# Questions and Answers on a Nanobody for an S1 Domain

## The surface in question

What does the binder cover? It covers one face of an S1 RNA-binding domain-containing protein from Streptomyces, built mostly from strands and the loops between them. The binder is a nanobody, and both chains are numbered sequentially as shown.

Target sequence: MRSFLLAKEPGQIVAGTVAEVHHFGVLVHLDGELDGLCTGFIRVPDLTWSRIDHPSEVAEAGRRITAEVITAETRSGQVTLSMKGRLPH

Starting nanobody: QVQLVESGGGLVQPGGSLRLSCAASGFIRSPLLWGWYRQAPGKQRELVARFYRGDSTEYADSVKGRFTISGDNAKNTVYLQMNSLKPEDTAVYYCNAYILLRGRRPIVGEYWGQGTQVTVSS

Predicted starting complex, target first:
């Protein structure tokens, strides 16, 4: 986990699979991450430039996505991501 | 077994300050969303403030400019700094969190603390 996180830098484009969609954000299983881990997280404001009522309007479990790394926190084990401008119309 | 434990409540005069803390314990991977809610006698529980992982915040209009929510990811703790307290801020304050658990699968749980009393009275 720590080595994976140390390889992530702000601004980097990463790929992954949507794992869970919640009212507060979207969990993402990033490519290269050990099975059962889910370090990627996209906050609601970082999903799209448009206003939405629920993240399920633009995200679906099992879907492949690309996103930009905002932060990677080795102590918390979390990668914060943005999909703004990357969603299909 | 995740538990949220609030602290820092008490009795304070109008215009005073208090700092609430809420610590999460258990087999936790990461808190994702923290919230402070309050419930005055005879009223419904209402949102006070939210703290999203990645530092976004939201506040109820009635507390903007007076209350500040902040977090310490290393300690799995959220704080609510309450300044310029008014009698109408009197309530039981509850900590809420959505937390990603450690384990074989990513599981997110919603948890509530037991509450801490804040009383603003001369």
């Amino acid at each position: 986990m720590r080595s994976f996180l140390l390889a992530k830098e702000p601004g980097q484009i990463v790929a992954g699979t949507v794992a869970e969609v919640h009212h507060f954000g979207v969990l993402v299983h990033l490519d290269g991450e050990l099975d059962g881990l889910c370090t990627g997280f996209i906050r609601v404001p970082d999903l799209t430039w448009s206003r939405i009522d629920h993240p399920s309007e633009v995200a679906e479990a099992g879907r492949r996505i690309t996103a930009e790394v905002i932060t990677a926190e080795t102590r918390s084990g979390q990668v914060t991501l943005s999909m703004k401008g990357r969603l299909p119309h | 077994q995740v538990q949220l434990v609030e602290s820092g409540g008490g009795l304070v005069q109008p215009g005073g300050s208090l700092r609430l803390s809420c610590a999460a314990s258990g087999f936790i991977r990461s808190p994702l969303l923290w919230g402070w809610y309050r419930q005055a006698p005879g009223k419904q529980r209402e949102l006070v403030a939210r703290f999203y992982r990645g530092d976004s915040t939201e506040y109820a209009d009635s507390v903007k400019g007076r209350f500040t929510i902040s977090g310490d990811n290393a300690k799995n703790t959220v704080y609510l700094q309450m300044n310029s307290l008014k009698p109408e801020d009197t309530a039981v304050y509850y900590c809420n969190a959505y937390i990603l658990l450690r384990g074989r699968r990513p599981i997110v749980g919603e948890y509530w603390g037991q509450g801490t009393q804040v009383t603003v009275s001369s």

On the target, the strands supply A19, E20, H22, L27, H29, F41, T71, E73, Q78 and T80. Loops add H23, F24, G36, L37, C38, R43, R51, R75 and S76, and a short helix adds V44 and P45. The face is therefore mixed: greasy and aromatic around F24, L27 and F41, acidic at E20 and E73, basic at R43 and R51.

All structures and binding effects here are computed by a prediction model; none is measured in a laboratory.

Each candidate is compared with the template, the best design so far. The first template is the starting nanobody.

## Y98L with L100I

Is binding impaired by Y98L together with L100I, two mutations in the binder's CDR3?

Prediction: Yes, impaired. The model finds no arrangement it trusts for either the template or this candidate, so no contact can explain the decline. Both mutations exchange one bulky nonpolar or aromatic side chain for another nonpolar one, and their effects cannot be separated. The template stays as it is.

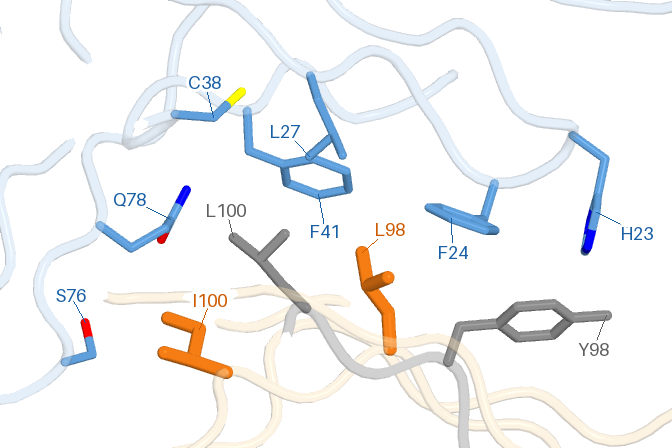
Close-up of Y98L and L100I near target residues including F24, L27 and F41, with the old side chains gray, the new ones orange and the target's residues blue. Here and below, any dashes link polar atoms that lie close in one sampled model; only those that persist from model to model count as bonds in the text.

## Y98V

For my report I need a short answer, if you would be so kind: what is the expected effect of Y98V on binding?

Prediction: Expected to enhance binding greatly. Binder position 98, in CDR3, has no trusted placement as tyrosine; as valine it rests against target F24. A plausible inference is that a small nonpolar side chain suits this aromatic neighbor. V98 enters the template.

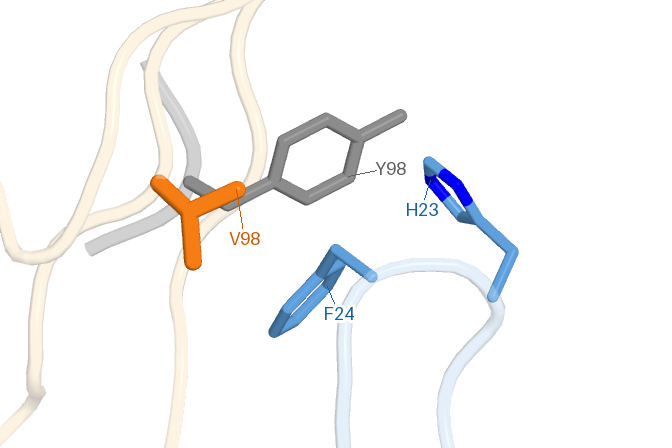
Close-up of Y98V beside target residues H23 and F24.

## Y52F with V108L

When comparing with the template, could you kindly tell me if the version with Y52F and V108L has improved binding to the target?

Prediction: No, binding declines. In CDR2, Y52 lies against target F41, R43 and P45; F52 keeps the first two but loses P45. In CDR3, L108 keeps V108's contacts with H22 and F24 and adds L27, while binder E110 loses its contact with H23. Perhaps the extra nonpolar contact does not repay those losses, but the two mutations are not tested apart. The template is unchanged.

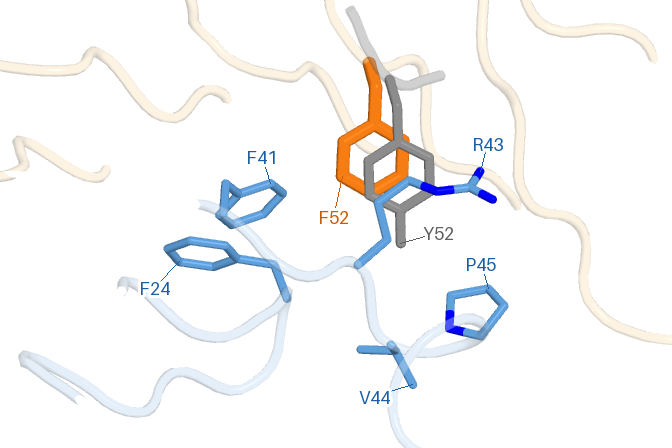
Close-up of Y52F near target residues F24, F41, R43, V44 and P45.

## L33I with I107M

Is binding impaired by L33I, in CDR1, combined with I107M, in CDR3?

Prediction: Yes, badly impaired. L33 touches target F24, whereas I33 touches F41 instead. M107 keeps all of I107's contacts, including its backbone hydrogen bond to E20. The whole pose shifts: binder R53 gains a salt bridge with E73, but Y37 and R50 lose hydrogen bonds to H23. Losing that polar anchoring may outweigh the new charge pairing. Neither mutation can be blamed alone, and the template stands.

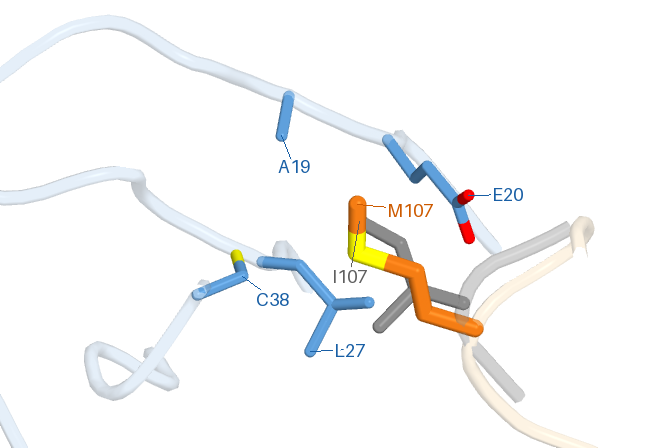
Close-up of I107M near target residues A19, E20, L27 and C38.

## D55G with S56G

A short answer for the report, please: what is the expected effect of D55G plus S56G, neighbors in CDR2, on binding?

Prediction: Expected to enhance binding. D55 has no steady partner on the target, while G55 makes a backbone hydrogen bond to R43. S56 gives up its own hydrogen bond to R43, and G56 only grazes that residue. Elsewhere, binder L100 now meets L27. Glycine's lack of a side chain may let the loop's backbone come closer to R43. The pair enters the template, its credit shared.

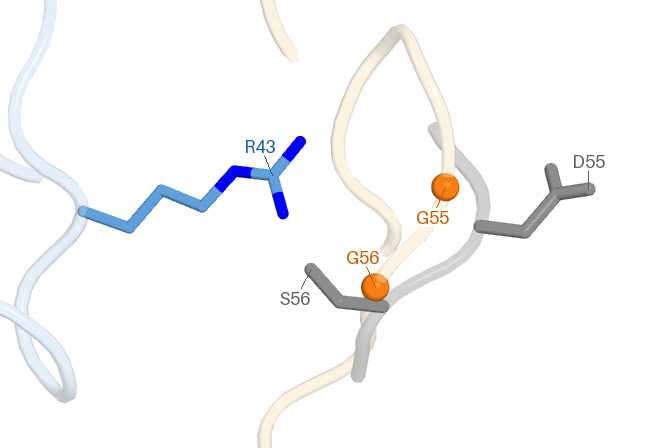
Close-up of D55G and S56G beside target residue R43.

## S30A with P106V

Set against the template, does the version with S30A in CDR1 and P106V in CDR3 show improved binding to the target?

Prediction: No, binding is on a par. Position 30 has no steady contact either way. P106 lightly brushes target E20 and H22, while V106 settles on C38. Binder L32 gains F24 and Y52 gains P45, but I107 loses its backbone hydrogen bond to E20. Gains and losses seem to balance. The template is kept.

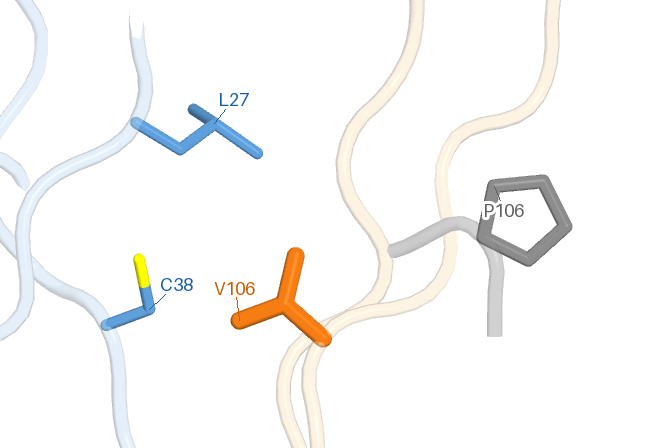
Close-up of P106V near target residues L27 and C38, with the old binder laid onto the new pose.

## Y52W with V98Y

Is binding impaired by Y52W, in CDR2, joined with V98Y, in CDR3?

Prediction: Yes, strongly impaired. W52 keeps Y52's contacts with target F41 and R43. Y98 still meets F24 and even adds contact and a hydrogen bond with H23. Yet the pose shifts, and binder R50 loses its hydrogen bonds to H23. The larger tyrosine may displace R50, though this pair alone cannot prove it. The template remains.

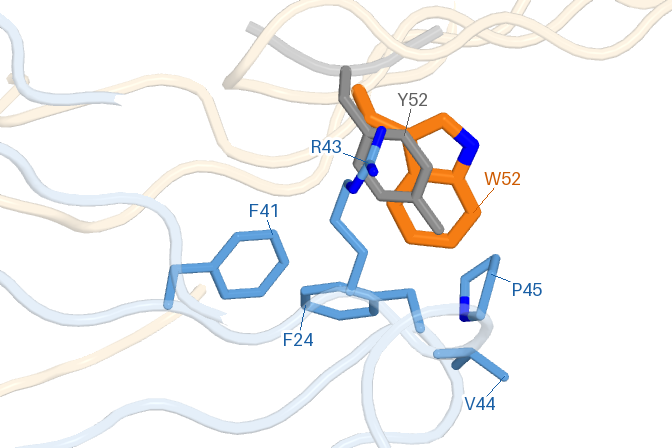
Close-up of Y52W near target residues F24, F41, R43, V44 and P45.

## Y52W with P106V

In brief, for the report: what is the expected effect on binding of Y52W together with P106V?

Prediction: Expected to have no real effect. W52 keeps target F41 and R43 and adds F24, while V106 again exchanges a light touch on E20 and H22 for contact with C38. The pose shifts: binder R102 gains hydrogen bonds to Q78 and the backbone of C38, but R53 loses its backbone hydrogen bond to R43. Tryptophan, also large and aromatic, appears tolerable here. The template does not change.

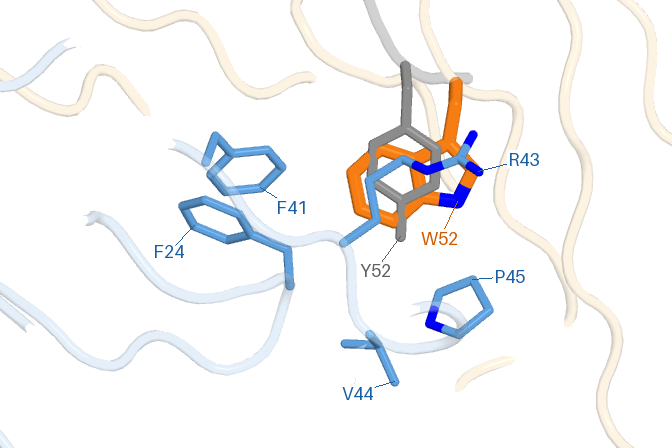
Close-up of Y52W, from the candidate that also carries P106V, near target residues F24, F41, R43, V44 and P45.

## R53L with R104G

Measured against the template, has the version with R53L in CDR2 and R104G in CDR3 improved binding to the target?

Prediction: Yes, binding improves. R53 touches target S76 and Q78 and hydrogen-bonds to Q78. L53 gives up that bond but reaches E73, S76, Q78 and T80, keeping the backbone hydrogen bond to R43. R104 has no steady partner; G104 forms backbone hydrogen bonds with H29, G36 and L37. Removing a bulky charged side chain may let the backbone approach. Both mutations join the template, with no way to divide the credit.

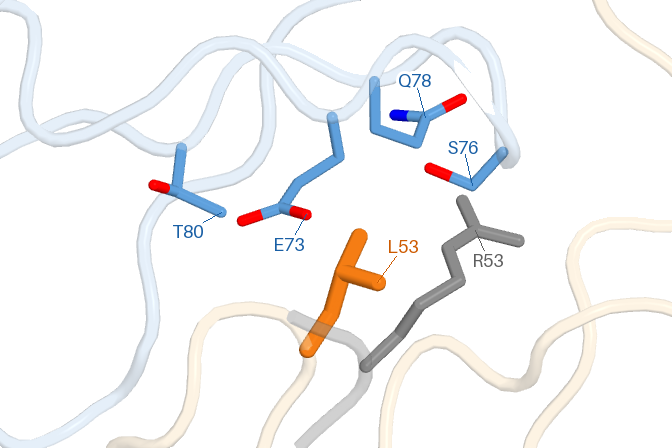
Close-up of R53L near target residues E73, S76, Q78 and T80.

## L53D

Is binding impaired by L53D, a single mutation in CDR2?

Prediction: Yes, impaired. L53 spreads over target E73, S76, Q78 and T80. D53 instead hydrogen-bonds to T74, S76 and the backbone of R75, but loses contact with E73, Q78 and T80. Its backbone hydrogen bond to R43 passes to G55, and E58 comes away from V44. The new polar contacts probably do not repay the lost nonpolar coverage. L53 stays in the template.

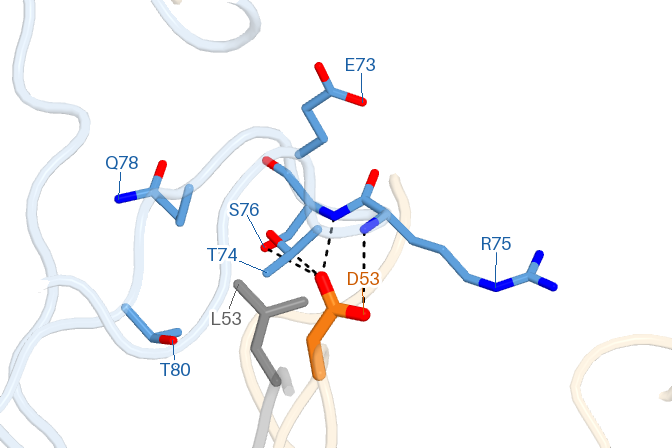
Close-up of L53D near target residues E73, T74, R75, S76, Q78 and T80.

## S30A with V98Y

One more short answer, if you would: what is the expected effect of S30A with V98Y on binding?

Prediction: Expected to diminish binding greatly. A30 moves from target S76 to Q78. Y98 keeps F24 and gains contact and a hydrogen bond with H23, but binder R50 again loses its hydrogen bonds to H23. As with Y52W and V98Y, the larger side chain at 98 may cost more than it brings, although a partner mutation is present both times. The template holds.

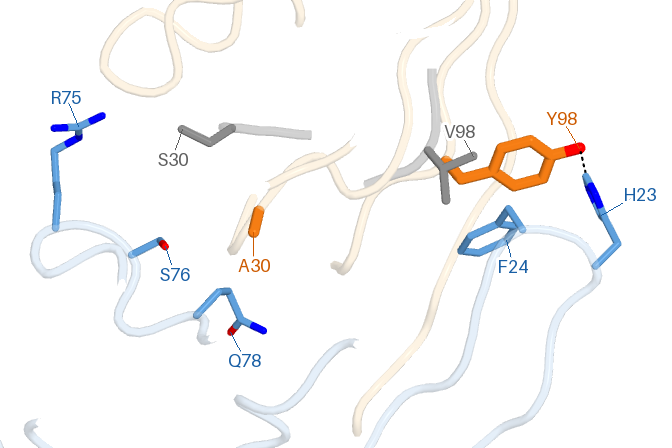
Close-up of S30A and V98Y near target residues H23, F24, R75, S76 and Q78.

## G103H

Could you kindly say whether G103H, in CDR3, has improved binding compared with the template?

Prediction: No, binding declines. G103 skims target G36, L37 and C38, while H103 leans on G77. Nearby, binder G104 loses its backbone pairing with L37, and P106 loses A19. The added bulk may disturb this close stretch of loop. Glycine stays in the template.

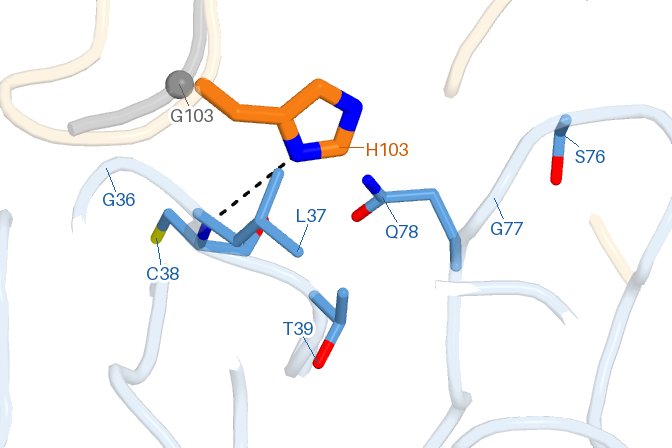
Close-up of G103H near target residues including G36, L37, C38 and G77.

## G54W with E110N

Is binding impaired by G54W, in CDR2, and E110N, in CDR3, made together?

Prediction: Yes, severely impaired. In the template, G54 makes only slight contact with target R43, T71 and E73, while E110 hydrogen-bonds to H23. The candidate has no pose the model trusts, so its new contacts cannot be read. Added bulk at 54 or lost charge at 110 may each contribute. The template is retained.

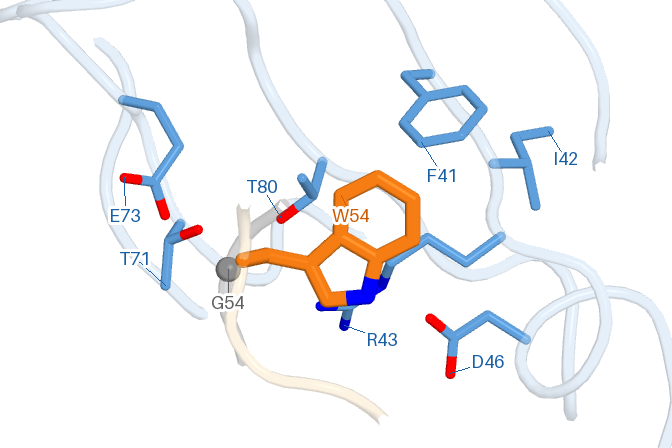
Close-up of G54W near target residues including R43, T71, E73 and T80, with the variant laid onto the earlier design's pose.

## G54F with E58Y

What for the report, is the expected effect of G54F and E58Y, both in CDR2, on binding?

Prediction: Expected to diminish binding greatly. F54 gains target T71, E73 and T80, but binder L53 loses E73 and S76. Y58 has no steady contact where E58 meets V44, and R50 loses its hydrogen bond to the backbone of H23. The large ring at 54 may crowd out L53. The mutations are not separated, and the template continues.

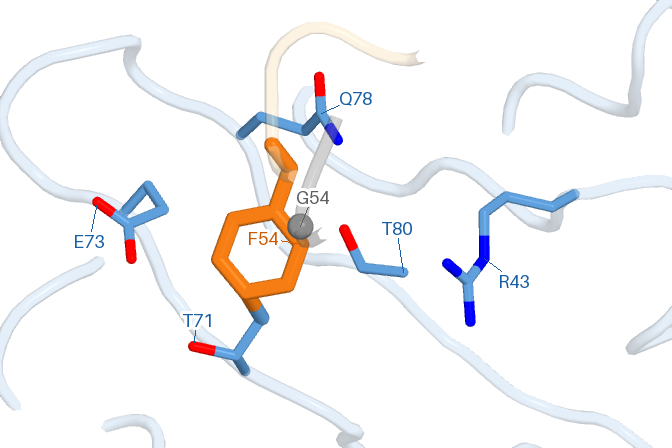
Close-up of G54F near target residues R43, T71, E73, Q78 and T80.

## G54Y with G103P

Beside the template, does the version with G54Y and G103P bind the target better?

Prediction: No, binding declines sharply. Y54 settles on target E73 and S76, the two residues that binder L53 gives up. P103 brushes only L37, and Y52 loses P45. New hydrogen bonds from binder G55's backbone to R43 and from R102 to the backbone of G77 do not rescue it. Bulk at 54 again seems to compete with L53, but G103P may share the blame. The template is untouched.

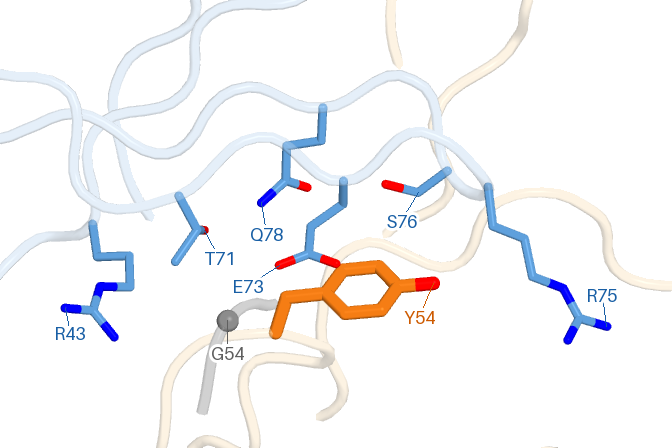
Close-up of G54Y near target residues R43, T71, E73, R75, S76 and Q78.

## P106S

Is binding impaired by P106S, alone in CDR3?

Prediction: Yes, greatly impaired. In the current template, P106 does far more than graze the target: it covers A19, E20, L27 and C38. S106 has no steady contact, and binder R50 loses its hydrogen bonds to H23 and its contact with F24. Serine is small and polar, a likely poor substitute beside L27. Proline stays.

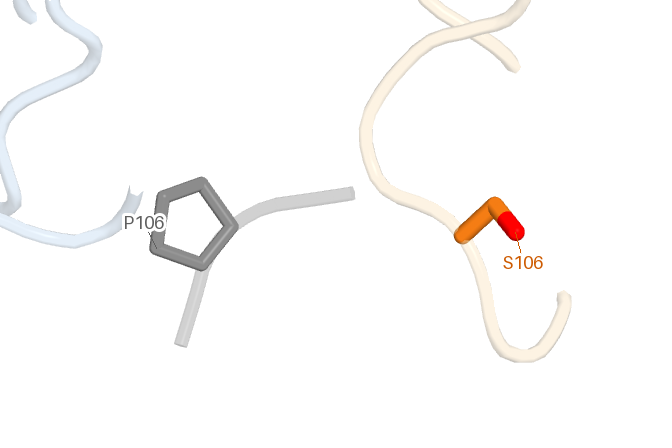
Close-up of P106S with the old binder laid onto the new pose; no target residue is close enough to be drawn.

## G54Y with P106S

For the same report, briefly: what is the expected effect of G54Y plus P106S on binding?

Prediction: Expected to diminish binding. Y54 meets target E73 and S76 and hydrogen-bonds to S76, while L53 loses E73, S76 and Q78. S106 again has no steady partner. Binder Y37 gains a hydrogen bond to H23, which may soften the loss; the decline is less severe than with P106S alone. The template is still the better design.

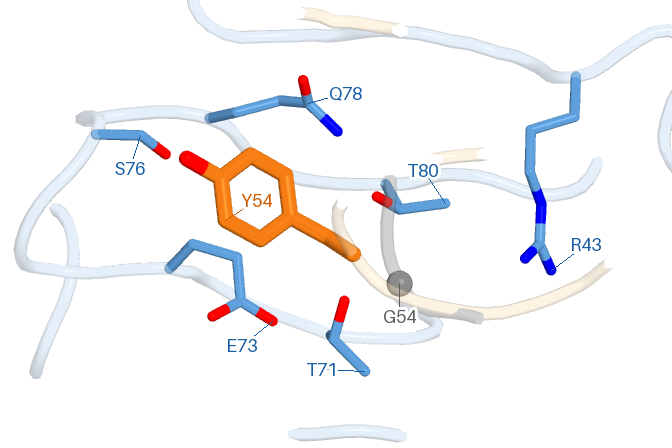
Close-up of G54Y, from the candidate that also carries P106S, near target residues R43, T71, E73, S76, Q78 and T80.

## P106V

Compared with the template, could you tell me if P106V by itself has improved binding to the target?

Prediction: No, binding declines greatly. V106 keeps target E20 and C38 but loses A19 and L27, and binder G104 loses backbone hydrogen bonds to H29 and L37. Valine is also nonpolar, so polarity cannot be the reason; proline's particular shape may matter. The same mutation looked neutral in earlier pairs, when P106 had little contact to lose. The template keeps P106.

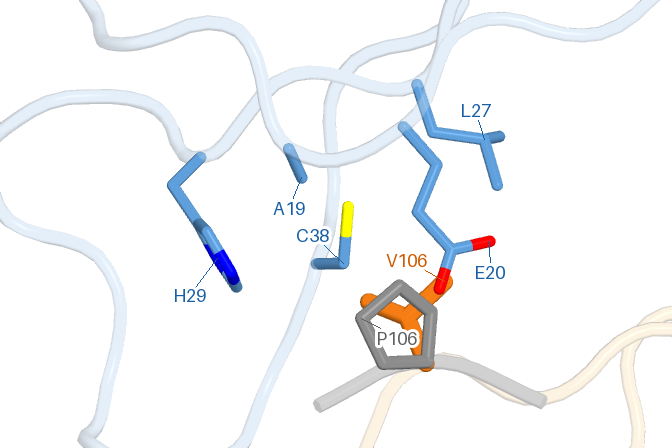
Close-up of P106V near target residues A19, E20, L27, H29 and C38.

## The best design

Which design comes out ahead? It is the template with Y98V, D55G, S56G, R53L and R104G, predicted to bind far better than the start.

Final nanobody: QVQLVESGGGLVQPGGSLRLSCAASGFIRSPLLWGWYRQAPGKQRELVARFYLGGGTEYADSVKGRFTISGDNAKNTVYLQMNSLKPEDTAVYYCNAVILLRGGRPIVGEYWGQGTQVTVSS

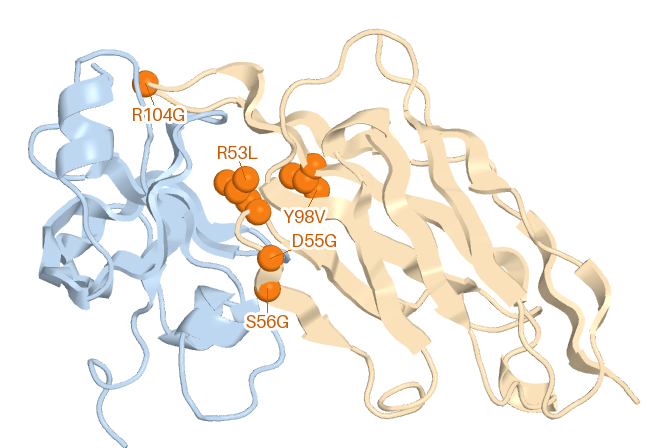
The whole final complex, target pale blue and binder pale orange, with the side chains that differ from the start as orange spheres.

## What this target wants from a binder

Which positions carry the interface? The predictions favor a small nonpolar residue at 98 against target F24; both candidates with tyrosine there fare far worse, though never with tyrosine alone. They favor proline at 106 once it covers A19, E20, L27 and C38, since serine and valine each fail there singly. Leucine at 53 is preferred to aspartate; its advantage over arginine is seen only alongside R104G.

What else helps? An aromatic residue at 52 suits F41 and R43, with tyrosine the safe choice. R50 and E110 supply hydrogen bonds to H23, and D61 a salt bridge to R51. Glycines at 55, 56 and 104 accompany gains, but always in pairs.

What should be avoided? Large aromatics at 54 appear in four weakened candidates, always with a partner, so the warning is reasonable but unproven. Histidine at 103 is unfavorable by itself. Above all, the predictions favor judging a new contact by what its neighbors lose.